# Reading a nanobody's interface with a bacterial transposase

The starting design was a 123-residue nanobody (VHH) set against strands, loops and a helical patch of a bacterial transposase. The target sequence may represent just one domain of that protein.

Target: MSKVFRVTPKRVKKTNGTVLTPEMEVTVTTQQHTTDPFYNGAKEIKEAYMRLYGFDYQKACCSKNDFEFKKLD

Starting nanobody: EVQLVESGGGLVQPGGSLTLSCAASGFTFSRSMMAWYRQAPGKKRELVAGITRSGEIFYMDSVKGRFTISRDNAKNSVYLQMNSLRAEDTAVYYCATPIRFRVGRYDPTAMLWGQGTLVTVSS

This is the structural model for those sequences.
Amino acid sequence: MSKVFRVTPKRVKKTNGTVLTPEMEVTVTTQQHTTDPFYNGAKEIKEAYMRLYGFDYQKACCSKNDFEFKKLD
Amino acid sequence: EVQLVESGGGLVQPGGSLTLSCAASGFTFSRSMMAWYRQAPGKKRELVAGITRSGEIFYMDSVKGRFTISRDNAKNSVYLQMNSLRAEDTAVYYCATPIRFRVGRYDPTAMLWGQGTLVTVSS
């Protein structure tokens, strides 16, 4: 189990005036050890996308299936 | 040194046009997504347009049909042609690209931002 993950979009996604591309990756540190960085409604992932890209994860209707992820620790 | 330098901003009347340029250095430009963001006073920085390394292009809805993003990999440059400008387009415009860097054993991603170029659309 891990706390540090790289999260990468699988493809271009355009929804509700938002755009996500595979180049828009984030690195997140979860609050708990987990095998799945989306475990808590993707809280850290949503925050990272807004902070890094100004991308609104909820407005874009993102889900776990839009991403791949890799543990880093 | 990794660097983005924007130019081409200025004062323009509504309905006018401007071309913004962004010169990039210190990274493999042809393998990077490039984007234009803007920030108006008191507002969050927002994505305006982007172009992937394969040339896939996207725009925010309010600029579709008025703005055109392009890239020239030979000149390590990205451009934003802005037509039919409106007062609400007034903002500082930033060229941006995601970069990966090493911090200890981790490879986090950050956005590299230019210094910005001011576009003012006013009578």

Numbering runs sequentially along each chain, without an antibody scheme. Every structure and outcome here reflects a prediction model's view of the interface, not a laboratory measurement.

In the nanobody's CDR1 loop, M33 rested on target M24. In CDR2, T52 met target T21 and E23, while E56 and F58 lay against target V12 and V19, respectively. In CDR3, R100 formed a salt bridge with target E25, and D107 with target R6. Binder Y106 covered target V4, L72 and D73, while binder P98, T109 and M111 reached the helical patch at target L52 and Y53.

Each variant was compared with the baseline, meaning the best design up to that point.

## 1. P to I at position 108

Changing P to I at position 108, in CDR3, was predicted to boost binding. Proline had only grazed target strand residue T27, whereas isoleucine packed against it. Backbone hydrogen bonds appeared from binder D107 to target R6 and from binder T109 to target T27, although T109 left target L52. Removing proline's constraint may have let the loop settle along the strand. The edit was kept.

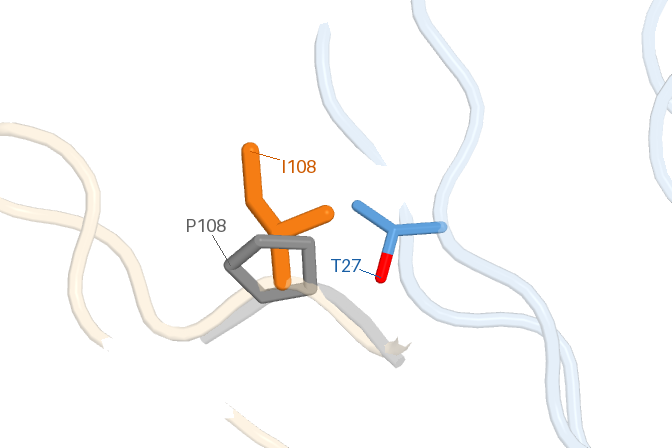
P to I at position 108 near target T27, with the old side chain gray, the new one orange and the target blue. The close-ups each come from a single predicted structure, whose polar contacts are dashed; the text follows the consensus of the predictions, so the two can differ.

## 2. P to N at position 98 and D to Y at position 107

Together, these CDR3 edits left the modelled interaction about the same. N98 replaced proline's packing on target Y53 with hydrogen bonds to Y53 and the target E23 backbone. Y107 retained the backbone hydrogen bond to target R6. The edits might have been individually neutral or might have offset each other, and neither was kept.

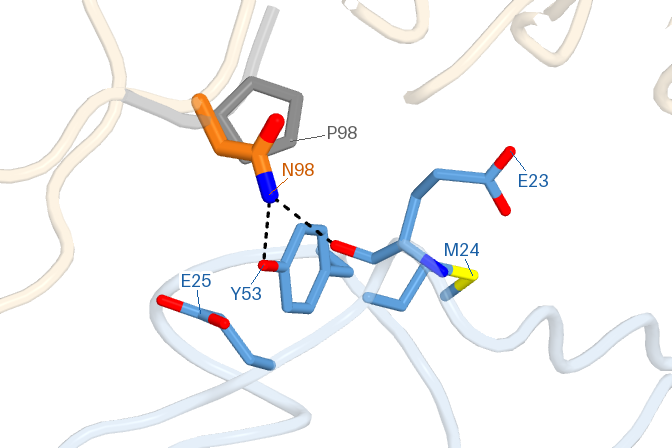
P to N at position 98, with target E23, M24, E25 and Y53.

## 3. R to K at position 53

Swapping R to K at position 53, in CDR2, made little difference to predicted binding. Both residues were positively charged, and both made a backbone hydrogen bond to target E23. A salt bridge appeared between binder E56 and target K14 without evident benefit, and the baseline stood.

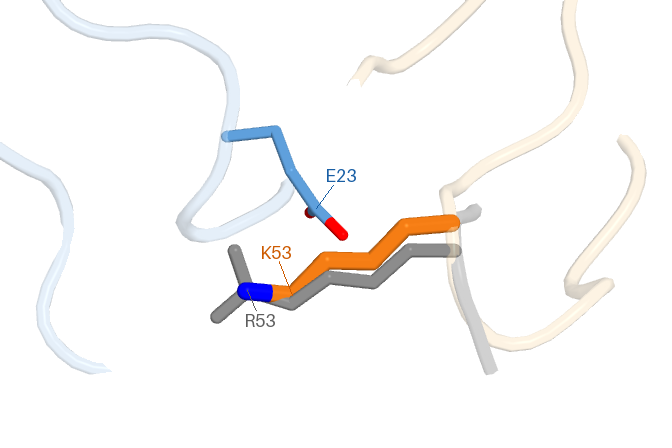
R to K at position 53 beside target E23.

## 4. Y to R at position 106

The variant with Y to R at position 106, in CDR3, was expected to be a weaker binder. Tyrosine had spanned target V4, L72 and D73, but arginine touched only V4. A broad aromatic ring probably suited this partly hydrophobic patch better than a flexible, charged chain. Tyrosine stayed.

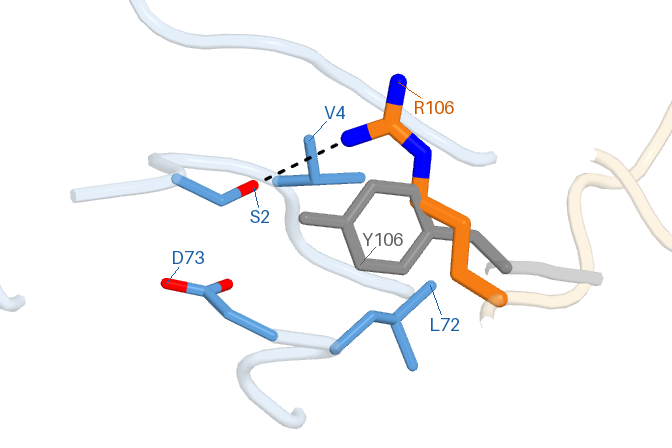
Y to R at position 106, with target S2, V4, L72 and D73.

## 5. Y to T at position 106 and T to K at position 109

The modelled interaction got weaker with this CDR3 pair, which was dropped. The small T106 reached only target L72. K109 hydrogen-bonded to the target E23 backbone and lay against E25 and L52, but gave up threonine's hydrogen bonds to target E25 and T27. Binder D107 also lost its backbone bond to target R6. Either edit could have been responsible.

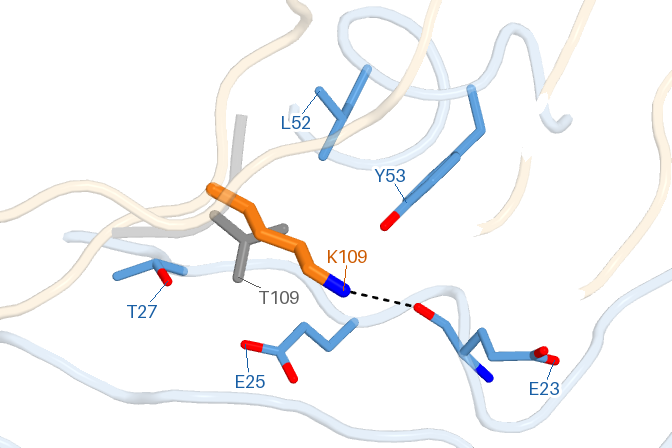
T to K at position 109, with target E23, E25, T27, L52 and Y53.

## 6. Y to R at position 106 and T to A at position 109

This combination was predicted to diminish binding. R106 retained only target L72 from the patch tyrosine had covered. A109 lost the hydrogen bond to target E25 but gained packing on V26. Because arginine at 106 had already fared poorly alone, it was a plausible cause, though alanine's share could not be separated here. The baseline was unchanged.

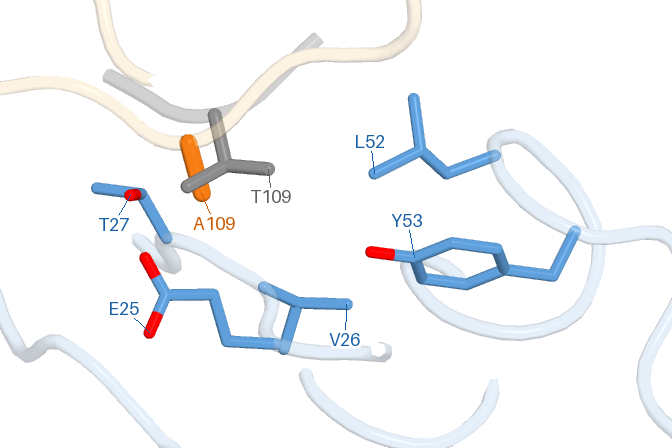
T to A at position 109 in the paired variant, with target E25, V26, T27, L52 and Y53.

## 7. T to A at position 109

On its own, T to A at position 109 made the modelled interaction stronger and entered the baseline. Alanine sat against target E25 and V26 and preserved the backbone hydrogen bond to T27, while binder M33 gained contact with target T21. A close fit to the strand apparently mattered more than threonine's hydrogen bond to E25. This also pointed to R106 as the liability in the previous pair: a helpful edit can hide behind a harmful one.

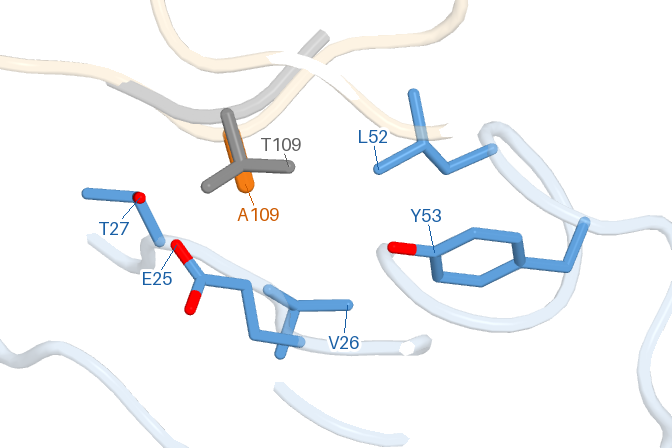
T to A at position 109 alone, with target E25, V26, T27, L52 and Y53.

## 8. I to V at position 108

Shortening I to V at position 108 was predicted to diminish binding, so isoleucine remained. Both side chains touched target T27, and the contacts alone did not explain the difference. Valine, shorter by a carbon, may have filled the space less completely.

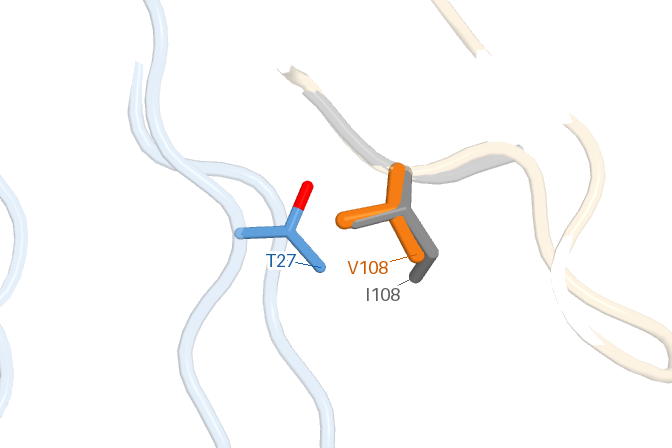
I to V at position 108 beside target T27.

## 9. R to D at position 100

With R to D at position 100, in CDR3, the nanobody was expected to be a much weaker binder. Arginine had formed a salt bridge with target E25 and lain against target R6 despite their like charges. The variant could not be placed reliably on the target, so its contacts were unknown. Losing the long positive side chain, perhaps compounded by repulsion from E25, was a likely cause. The edit was discarded.

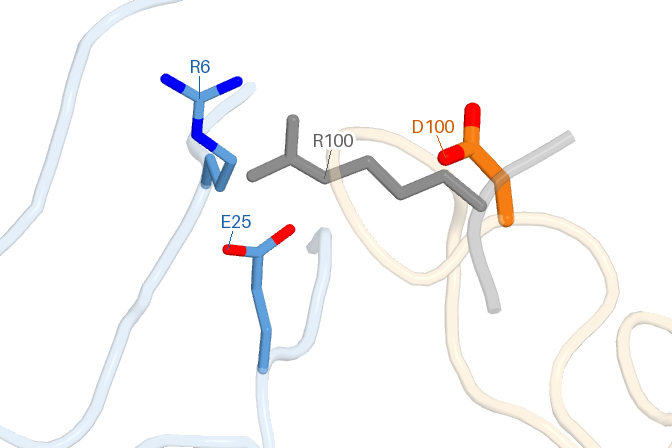
R to D at position 100, with target R6 and E25.

## 10. S to K at position 54 and F to I at position 101

These edits, in CDR2 and CDR3 respectively, were together predicted to boost binding, and both were carried forward. Neither original residue had touched the target consistently. I101 did not either, and K54 only brushed target E23. Lysine might have complemented that acidic loop, but the contacts offered no firm explanation, and neither edit could be credited alone.

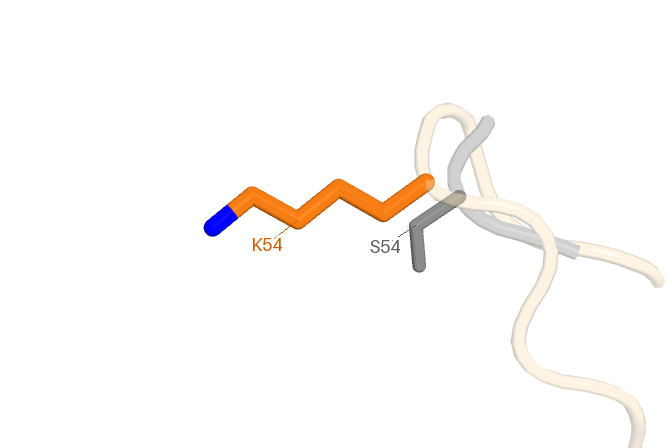
S to K at position 54, with no target residue near enough to show.

## 11. S to N at position 32

Predicted binding held roughly steady after S to N at position 32, in CDR1. Neither side chain had a lasting contact with the target. Binder R53 and P98 stopped packing against target E23, apparently at little cost. The edit was not retained.

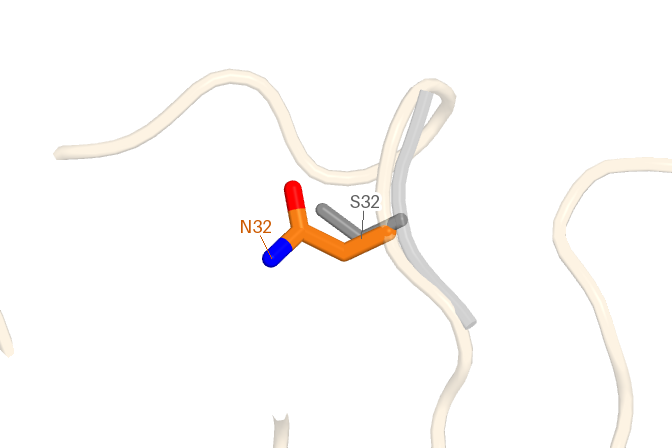
S to N at position 32, with no target residue within drawing range.

## 12. I to L at position 108

The variant with I to L at position 108 was expected to bind about as well as the baseline, which kept isoleucine. Leucine also rested on target T27. Considered alongside valine and proline, this suggested that sufficient hydrophobic bulk mattered more here than the exact branching.

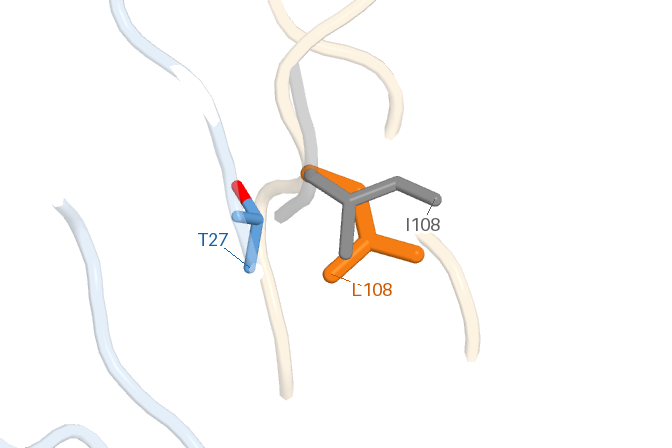
I to L at position 108 beside target T27.

## 13. R to G at position 100

The modelled interaction got far weaker with R to G at position 100, and arginine stayed. Glycine lost both the salt bridge to target E25 and the packing against R6. The damage spread: binder R53 and P98 no longer packed against target E23, nor binder A109 against E25. Since glycine is uncharged, repulsion was not needed for a large loss. Arginine itself seemed to anchor this region, although glycine's flexibility may also have contributed.

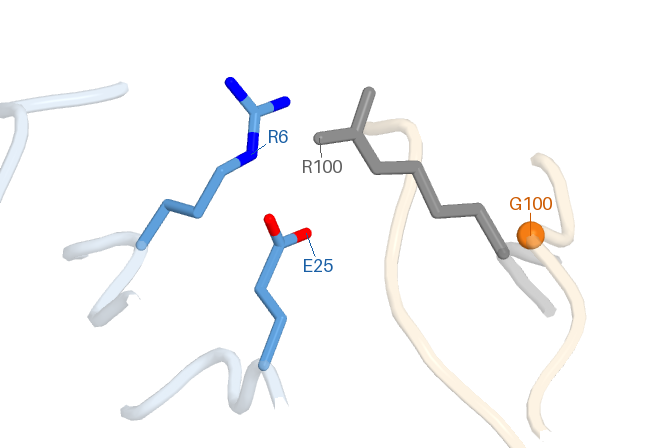
R to G at position 100, with target R6 and E25.

## 14. F to V at position 29

Changing F to V at position 29, in CDR1, gave what was expected to be a stronger binder, and it became the baseline. Neither residue engaged the target consistently, so the contacts left the gain unexplained. An indirect effect on loop shape was one possibility.

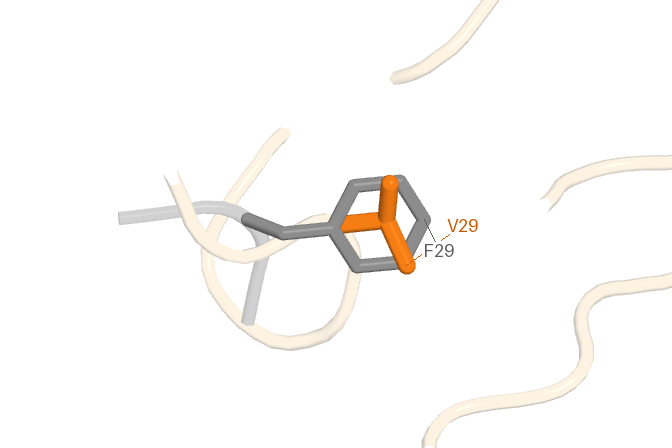
F to V at position 29, with no target residue close enough to appear.

## 15. P to N at position 98

Made alone, P to N at position 98 was predicted to diminish binding and was not kept. Proline's packing on target E23 gave way to a hydrogen bond with that residue's backbone. The bond may not have repaid the loss of the ring's fit and rigidity. Variant 2 had tolerated asparagine, but on a different baseline, with a partner edit and an additional hydrogen bond to target Y53.

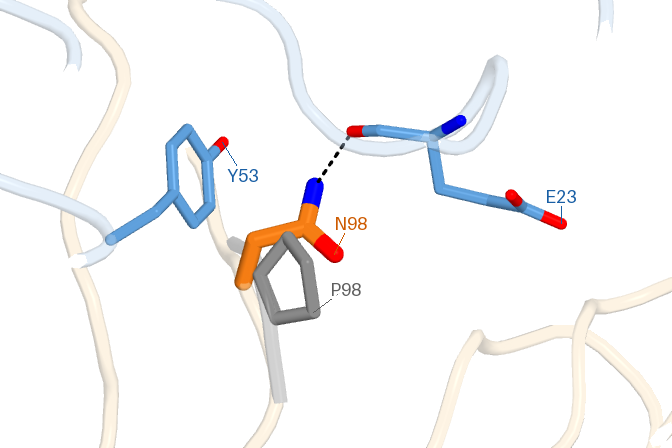
P to N at position 98, with target E23 and Y53.

## 16. D to W at position 107

The modelled interaction was essentially unchanged by D to W at position 107, so aspartate remained. Tryptophan preserved the backbone hydrogen bond to target R6, as tyrosine had earlier. A contact made through the main chain would explain why such different side chains were tolerated.

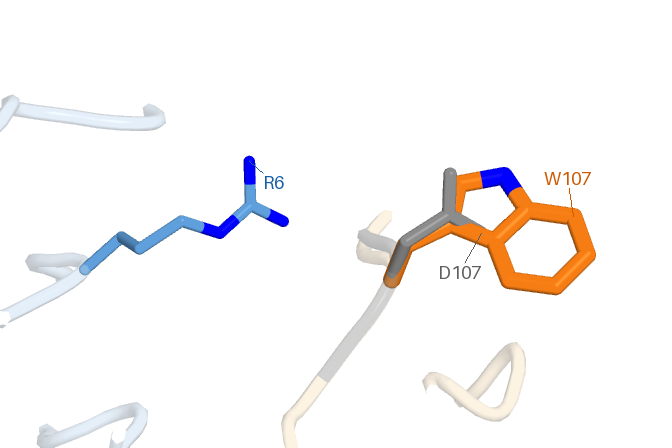
D to W at position 107 beside target R6.

## The final design and what this target wants

The best design was variant 14, which carried F to V at position 29, S to K at 54, F to I at 101, P to I at 108 and T to A at 109. It was expected to be a much stronger binder than the start, and its interface was predicted with confidence.

Final nanobody: EVQLVESGGGLVQPGGSLTLSCAASGFTVSRSMMAWYRQAPGKKRELVAGITRKGEIFYMDSVKGRFTISRDNAKNSVYLQMNSLRAEDTAVYYCATPIRIRVGRYDIAAMLWGQGTLVTVSS

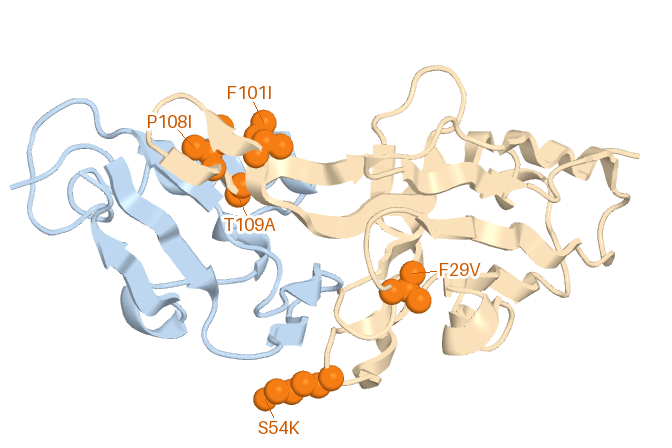
The final complex, with the target pale blue, the binder pale orange and side chains that differ from the start as orange spheres.

The predictions favored a CDR3 with arginine at position 100 to pair with target E25, and tyrosine at 106 to span target V4, L72 and D73. Along the target strand at V26 and T27, they favored isoleucine or leucine at binder position 108 and a small alanine at 109, with the backbone hydrogen bond intact. Proline was the safer choice at binder position 98, while 107 accepted varied side chains.

Around this core, binder M33, T52, R53, E56 and F58 covered target residues between V12 and M24, while binder M111 and framework Y37 met the helical patch. Of these, only R53 was varied. The predictions also favored binder V29 and the K54 and I101 pair, for unclear reasons.

Above all, they argued against aspartate or glycine at binder position 100. They also disfavored arginine at 106, valine at 108, asparagine alone at 98, and threonine at 106 combined with lysine at 109.